Engineer: The target is a YqcC-like domain-containing protein from Reinekea, possibly just one domain of it: MSQDVCHLLDQCQALMERQNQWQTIAPLPRKLMSTAPFMVDTLSFLEWFQWVYIARLRALIEAGQPLPQGALVAPYAEESLKADGAENPELIALIRQLDELI

The starting binder is an antibody Fv: VH: QVQLVQSGAEVKKPGASVKVSCKASGYDFFMYSIHWVRQAPGQRPEWMGWIYLFFGIIKYSQKFQDRVNLTRDTSASTVFMELINLRFEDTAIYYCIRSRHGGPWGQGTLVTVSS VL: EIVLTQSPLSLPVTLGQPASISCRSSQDLSSSYGVIRLNWFQQRPGQSPRRLIYKGSNRDSGVPDRFSGSGSGTDFTLRISRVEAEDIGVYYCMQSKDYVLTFGQGTRLEIK

Co-folded model of the target and the binder:
Amino acid sequence: MSQDVCHLLDQCQALMERQNQWQTIAPLPRKLMSTAPFMVDTLSFLEWFQWVYIARLRALIEAGQPLPQGALVAPYAEESLKADGAENPELIALIRQLDELI
Amino acid sequence: QVQLVQSGAEVKKPGASVKVSCKASGYDFFMYSIHWVRQAPGQRPEWMGWIYLFFGIIKYSQKFQDRVNLTRDTSASTVFMELINLRFEDTAIYYCIRSRHGGPWGQGTLVTVSS
Amino acid sequence: EIVLTQSPLSLPVTLGQPASISCRSSQDLSSSYGVIRLNWFQQRPGQSPRRLIYKGSNRDSGVPDRFSGSGSGTDFTLRISRVEAEDIGVYYCMQSKDYVLTFGQGTRLEIK
């Protein structure tokens, strides 16, 4: 399960890099301290996905810690990207696979 | 510690409505669905629907879709289940459940429908 | 609708002996990535159900290792290697494929 999750995270990153959506400079620390749902007040979906979701899962896997069981991200991703006019079916398909494994 | 705390027991007359709350703590409740089931005396639990909280995405059981309403208050980390036009057979313990893996469960809310 | 059928519905056992509960599904419970959407719960009188097993065979935190889940496809089993007095209650299987939850009829475990 952890290897399959790592592979899917790598695929998400590679896709985002090909789409020029992967950031190399982190958001300001204050934005990452938001307590709003999905940090929606300070981060876009793609920023939250890269700097919070992917980063946290990778850290948990590296530390040998349990992954959050039953989390669903695809519904948020799909609606958020649609609302921004930035629909991304290929990324959503990868996120759905992550949701199924977790 | 993940915890779902439900509102207290209710006694209602036939034809009335009931609204049961379920308050979540100890996790990011926006990343999880909340399911509602009920369990009548001596019966298996029966699924009523679920809600994904951030965008209010909801699915209802076909049996209950005309009588059940799921809502949320995101600022209070709380979901609500309202059941209208109560009947005697609606007497049951109503539970909220985090995620499709079935846990944790709220402590249950007894709703008694009597005249 | 996915139907779960448990057997037996009543299970008297002797303390210290093994117990086995079967759950059969009307449909394959594997997700598109091999994740098994079958869970097991224990319900003691007057209490909410307690999850024992999730994703077919994973024991929940705090569940004794005498409880184990197995099976695939449509046939699943909950085993208790040595029944203790505290294990009295009703056991349910539950499926969550397609985010709809359905439960088996329950198996009432009693000490002889």
């Amino acid at each position: 399960m952890s290897q399959d999750v790592c592979h899917l995270l790598d695929q998400c990153q590679a896709l985002m890099e090909r789409q020029n959506q992967w950031q190399t400079i982190a958001p300001l620390p204050r934005k990452l301290m938001s307590t709003a749902p999905f940090m929606v007040d300070t981060l876009s979906f793609l920023e939250w996905f890269q700097w919070v979701y992917i980063a946290r899962l990778r850290a948990l896997i590296e530390a040998g810690q349990p992954l959050p069981q039953g989390a669903l991200v695809a519904p948020y991703a799909e609606e958020s990207l649609k609302a921004d006019g930035a629909e991304n079916p290929e990324l959503i398909a990868l996120i759905r696979q992550l949701d199924e494994l977790i | 510690q993940v915890q779902l705390v439900q509102s207290g027991a209710e006694v209602k007359k036939p034809g009335a409505s009931v609204k049961v709350s379920c308050k979540a703590s100890g996790y990011d409740f926006f990343m999880y669905s909340i399911h509602w089931v009920r369990q009548a005396p001596g019966q298996r639990p029966e699924w009523m629907g679920w809600i994904y909280l951030f965008f209010g995405i909801i699915k209802y059981s076909q049996k209950f879709q005309d009588r059940v309403n799921l809502t949320r208050d995101t600022s209070a980390s709380t979901v609500f289940m309202e059941l209208i036009n109560l009947r005697f057979e609606d007497t049951a313990i109503y539970y909220c459940i985090r995620s499709r893996h079935g846990g944790p469960w709220g402590q249950g809310t007894l709703v008694t429908v009597s005249s | 609708e996915i139907v779960l059928t448990q057997s037996p519905l009543s299970l008297p056992v002797t303390l210290g002996q093994p117990a086995s509960i079967s759950c059969r599904s009307s449909q394959d419970l594997s997700s598109s990535y091999g994740v098994i959407r079958l869970n097991w719960f224990q319900q003691r009188p007057g209490q909410s159900p307690r999850r024992l097993i999730y994703k077919g065979s994973n024991r929940d935190s705090g569940v004794p290792d005498r409880f184990s889940g197995s099976g695939s496809g449509t046939d699943f089993t909950l085993r208790i290697s040595r029944v203790e007095a505290e294990d009295i209650g009703v056991y349910y299987c539950m499926q969550s494929k397609d985010y709809v939850l359905t439960f088996g009829q329950g198996t009432r475990l009693e000490i002889k």

Where does it sit?

Analyst: Across target loop residues P37, F38, V40 and Q69 to L72, and helical residues including P75, Y76, E79, Q97, E100 and L101. H: and L: mark the binder's heavy and light chains, each numbered sequentially; unprefixed residues are the target's. Every structure and outcome here is computed, not measured.

Engineer: In CDR-H1, H:M31 packs on F38 and shares a backbone hydrogen bond with L72. In CDR-H3, H:R100 bonds to D99's backbone and salt-bridges E100. Do H:M31→Y and H:R100→H together do anything to binding?

Analyst: Not really; the prediction is neutral, so the start remains the incumbent. The pose shifts. Tyrosine adds P37 packing and a bond to F38's backbone, while histidine loses the salt bridge. Gain and loss may cancel.

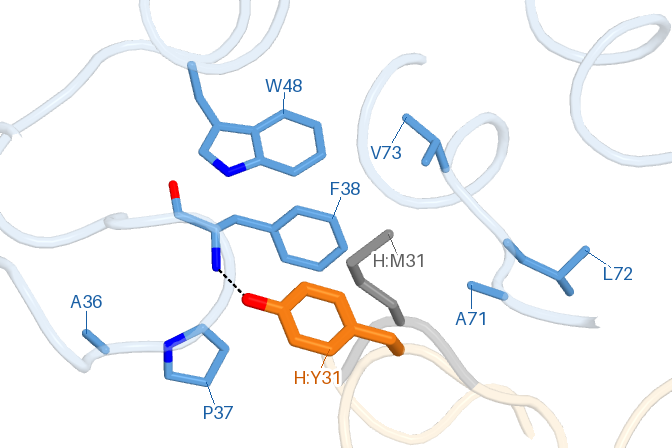
H:M31→Y near P37, F38 and L72, with the old side chain gray, the new orange and target residues blue. Dashes in these pictures mark polar contacts in a single prediction; the text goes by what most predictions agree on, which may be fewer bonds.

Engineer: H:S99 grazes G70, and L:Y99 in CDR-L3 packs on L72. Tell me if H:S99→F with L:Y99→R compromises binding.

Analyst: Yes, predicted binding suffers, and no reliable pose emerges. Bulk beside G70 or charge against greasy L72 could be responsible.

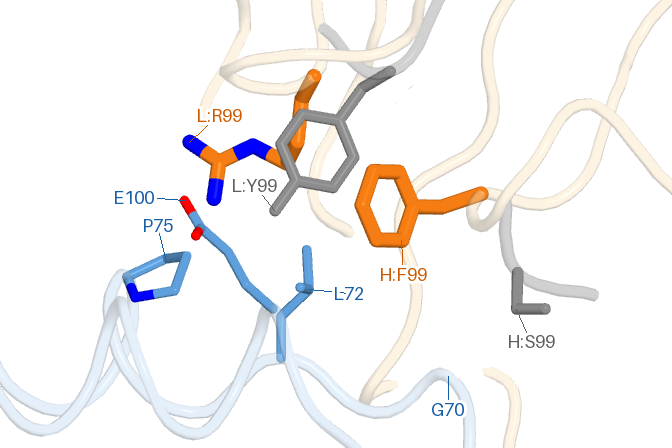
H:S99→F and L:Y99→R with G70, L72, P75 and E100.

Engineer: H:S33 in CDR-H1 only brushes L72. Does H:S33→L make the binder stickier?

Analyst: Yes, stickier in the model, and this becomes the incumbent. Leucine packs on L72, probably a better match than small, polar serine. The pose also shifts, and H:D28 salt-bridges R56.

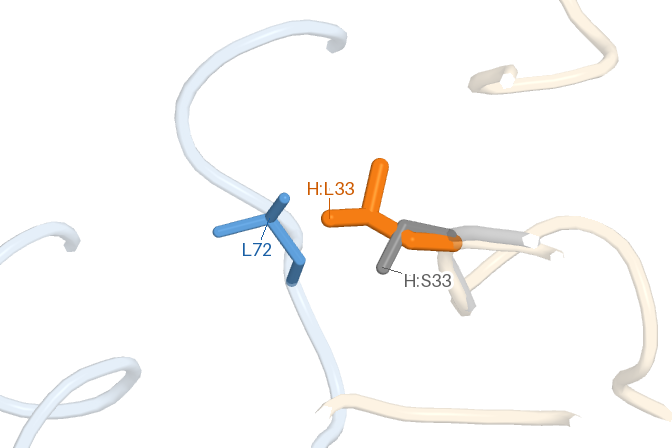
H:S33→L beside L72.

Engineer: H:Y52 in CDR-H2 rests on L72 and P75 and hydrogen-bonds to L72's backbone. How does H:Y52→R look?

Analyst: Very poor: predicted binding deteriorates sharply. The model finds no dependable pose. A flexible, charged side chain presumably cannot replace a ring on this nonpolar patch.

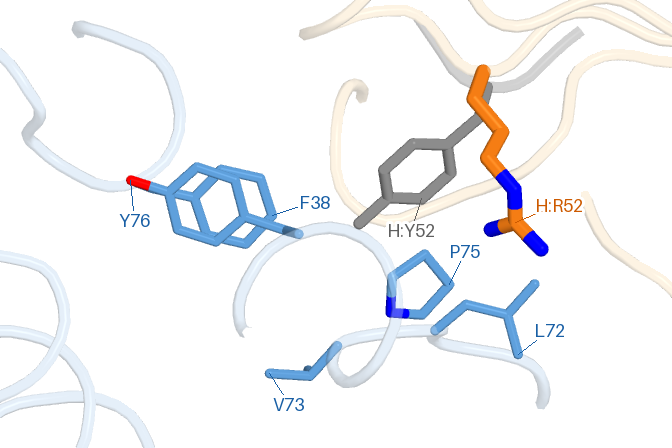
H:Y52→R among L72, P75 and Y76.

Engineer: H:F30 in CDR-H1 packs on P37. Does H:F30→L do anything?

Analyst: Yes, it greatly weakens predicted binding. The placement is uncertain, but flat rings stack well on proline, so hydrophobicity alone may not suffice.

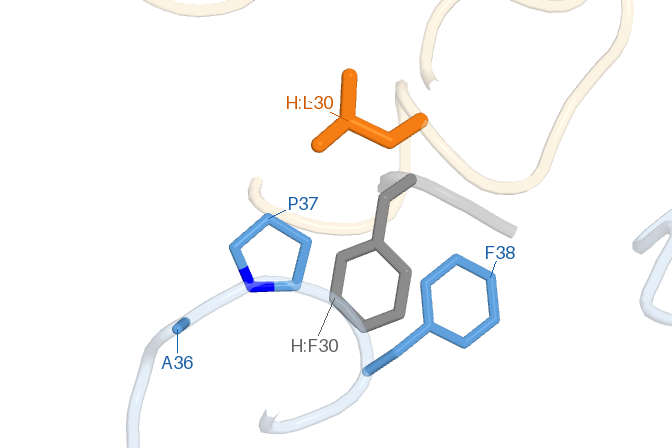
H:F30→L near P37 and F38.

Engineer: Framework residue L:Y54 lies against Q69. Tell me if L:Y54→F compromises binding.

Analyst: No, modelled binding is intact, and the incumbent stays. The ring still packs on Q69, suggesting the hydroxyl matters little in this design.

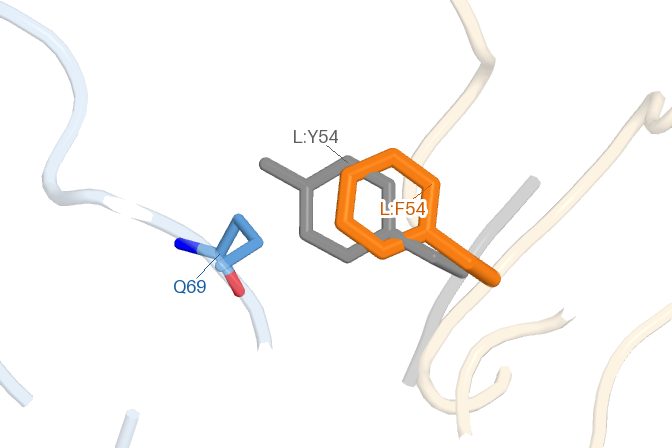
L:Y54→F beside Q69.

Engineer: H:F55 in CDR-H2 touches Y76 and E79. L:Y33 in CDR-L1 packs on Q97 and E100 and hydrogen-bonds to Q97. Do H:F55→L and L:Y33→L make it stickier?

Analyst: Yes, much stickier by prediction, and both carry forward. H:L55 packs on P75 and E79. L:L33 loses the hydrogen bond but adds L101, while L:S31 now bonds to E100. Smaller side chains may seat better against these helices, though neither substitution can take sole credit.

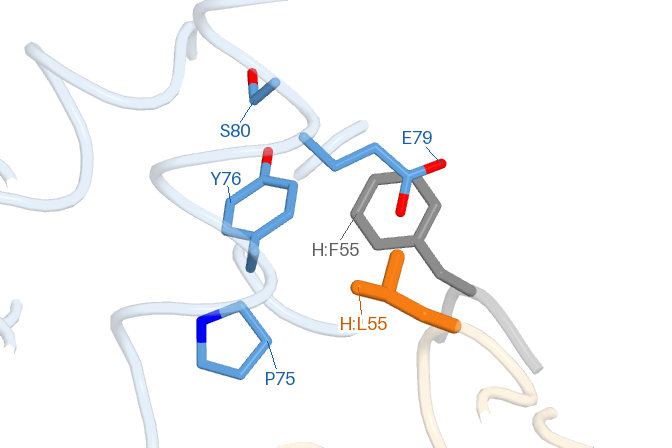
H:F55→L with P75, Y76 and E79.

Engineer: L:D60 in CDR-L2 has no steady target contact. How does L:D60→A look?

Analyst: Unremarkable, with predicted binding essentially unchanged, so it is not kept. Alanine makes no contact either, and this charge seems dispensable.

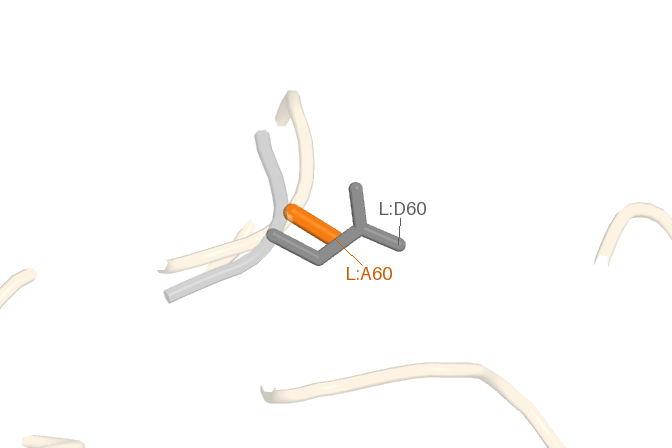
L:D60→A, with no target residue close enough to draw.

Engineer: H:Y32 in CDR-H1 covers G70 and A71. Does H:Y32→T do anything?

Analyst: Yes, it weakens modelled binding. Threonine bonds to G70's backbone, but the ring's packing goes, along with H:F30's contact on F38 and H:M31's on A71. A broad ring probably suits this exposed stretch of backbone better.

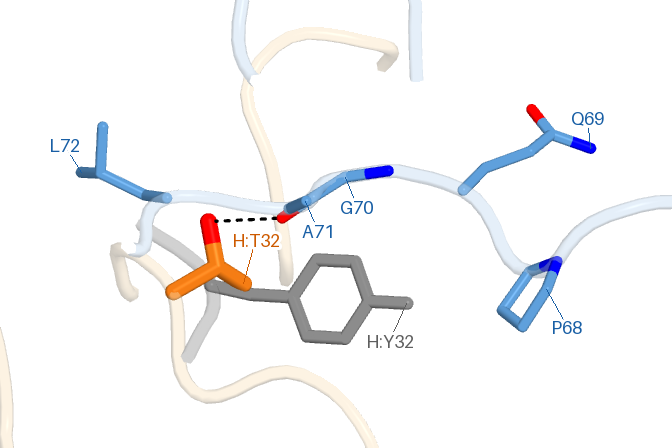
H:Y32→T beside G70 and A71.

Engineer: H:H101 in CDR-H3 skims Q69, G70 and I102, while L:S32 has no steady contact. Tell me if H:H101→K with L:S32→R compromises binding.

Analyst: Yes, it is predicted to. Lysine finds no partner, arginine hardly reaches E100, and L:R37's salt bridge to E100 disappears. The added positive charges may disturb existing pairings.

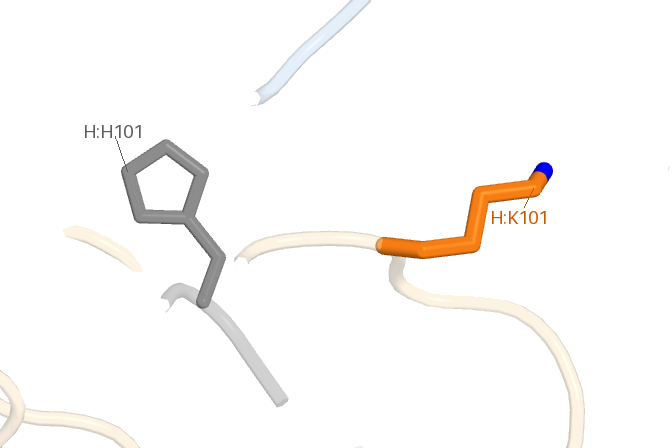
H:H101→K, with the old binder laid onto the new pose and no target residue close enough to draw.

Engineer: H:F30 now packs on P37 and F38, and L:L33 on Q97, E100 and L101. Do H:F30→I and L:L33→Y make it stickier?

Analyst: No, far less sticky in the model. Isoleucine keeps both partners, but tyrosine loses L101, and L:S31 lets go of E100. Losing one ring or restoring the other could explain it.

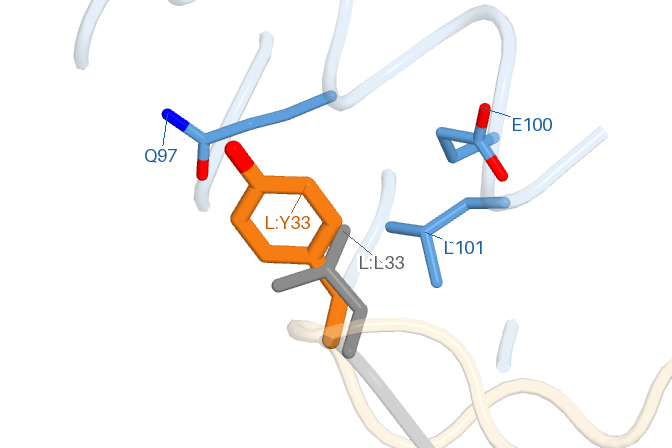
L:L33→Y with Q97, E100 and L101.

Engineer: H:F54 in CDR-H2 nestles among P37, F38, V40 and Y76, and L:S31 hydrogen-bonds to E100. How do H:F54→V and L:S31→K look?

Analyst: Very poor; predicted binding falls steeply. Valine misses P37 and V40, probably underfilling the patch, and lysine loses E100 despite the opposite charge. Either could be costly.

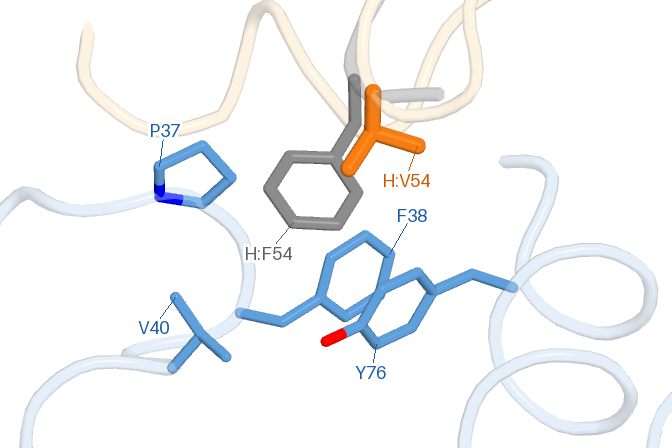
H:F54→V among P37, F38, V40 and Y76.

Engineer: Neither H:Y27 in CDR-H1 nor H:L53 in CDR-H2 steadily touches the target. Do H:Y27→F and H:L53→P do anything?

Analyst: Yes, they strengthen predicted binding, and both join the incumbent. Neither gains a contact, though L:Y54 replaces L:K55 in hydrogen-bonding to Q69. The contacts don't explain the gain; loop shape might.

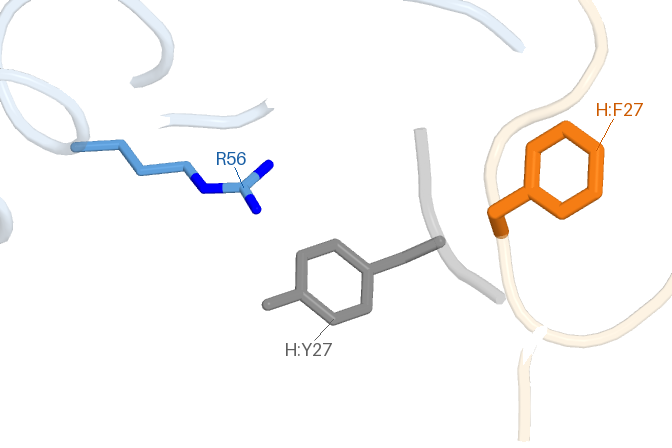
H:Y27→F near R56.

Engineer: In this incumbent, H:F30 still rests on P37 and F38. Tell me if H:F30→L compromises binding here.

Analyst: Yes, severely, the model says. Leucine keeps P37 but loses F38, while H:M31 leaves A71 and L:Y99 leaves L72. With the earlier results, this suggests the aromatic ring helps seat the wider interface.

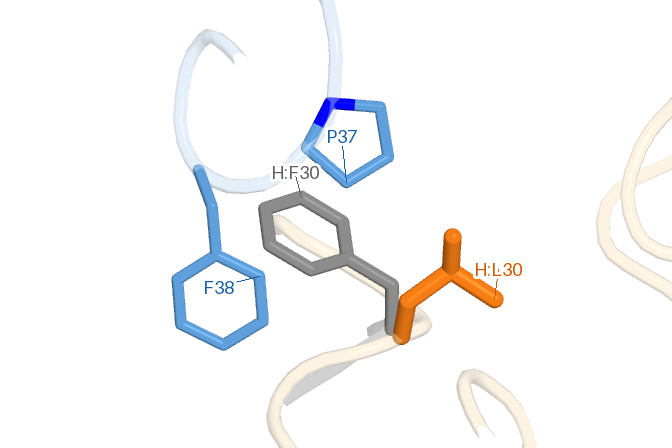
H:F30→L beside P37 and F38.

Engineer: H:F27 has no steady contact, and H:L55 packs on P75 and E79. Do the reversions H:F27→Y and H:L55→F make it stickier?

Analyst: No, predicted stickiness drops greatly. H:F55 trades P75 for Y76, and H:Y27 remains out of contact. That fits a preference for leucine at H:55, without isolating it.

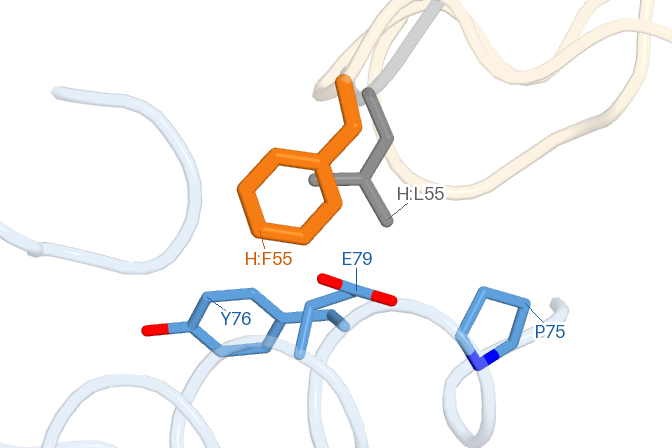
H:L55→F with P75, Y76 and E79.

Engineer: H:F54 still touches P37, F38, V40 and Y76, and H:R98 in CDR-H3 grazes Q69. How do H:F54→W and H:R98→F look?

Analyst: Very poor, with a large predicted loss. Tryptophan keeps the same partners and H:F98 has none, so contacts explain little. Crowding at H:54 or a reshaped CDR-H3 is possible.

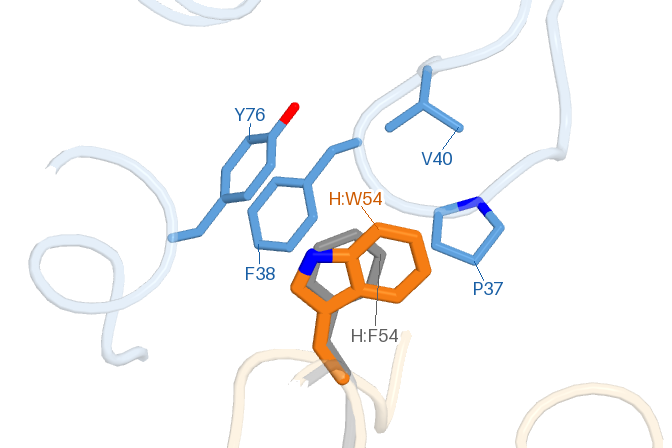
H:F54→W among P37, F38, V40 and Y76.

Engineer: Which design is best overall?

Analyst: The incumbent carrying H:Y27→F, H:S33→L, H:L53→P, H:F55→L and L:Y33→L. It has a confidently modelled interface and is predicted to bind far better than the start: VH: QVQLVQSGAEVKKPGASVKVSCKASGFDFFMYLIHWVRQAPGQRPEWMGWIYPFLGIIKYSQKFQDRVNLTRDTSASTVFMELINLRFEDTAIYYCIRSRHGGPWGQGTLVTVSS VL: EIVLTQSPLSLPVTLGQPASISCRSSQDLSSSLGVIRLNWFQQRPGQSPRRLIYKGSNRDSGVPDRFSGSGSGTDFTLRISRVEAEDIGVYYCMQSKDYVLTFGQGTRLEIK

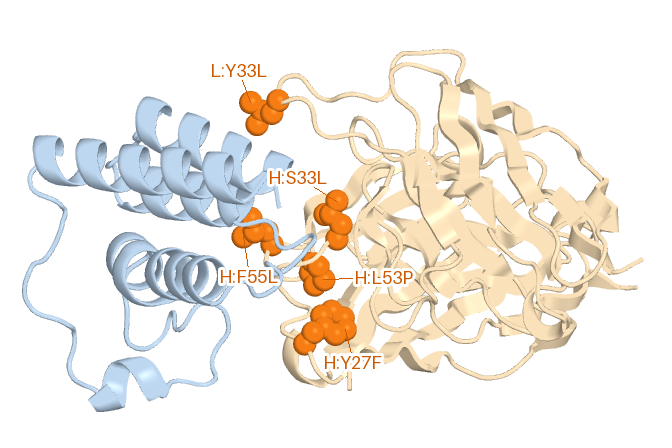
The final complex, target pale blue and binder pale orange, with side chains that differ from the start as orange spheres.

Engineer: What does this target want from a binder?

Analyst: The predictions favor rings along its loops: H:F30 on P37 and F38, H:Y32 over G70 and A71, and H:Y52 on L72 and P75. Leucine at H:33 adds packing on L72, beside H:M31's backbone bond.

On evidence from paired substitutions, they also favor H:F54 among P37, F38, V40 and Y76, H:L55 on P75 and E79, L:L33 reaching L101, and H:F27 with H:P53 behind the interface. H:R100 and L:R37 supply salt bridges to E100.

Avoid shrinking the rings at H:30 and H:32 or putting charge against L72. Be wary of resizing H:F54, restoring aromatics at H:55 and L:33, or adding positive residues merely because E100 is nearby.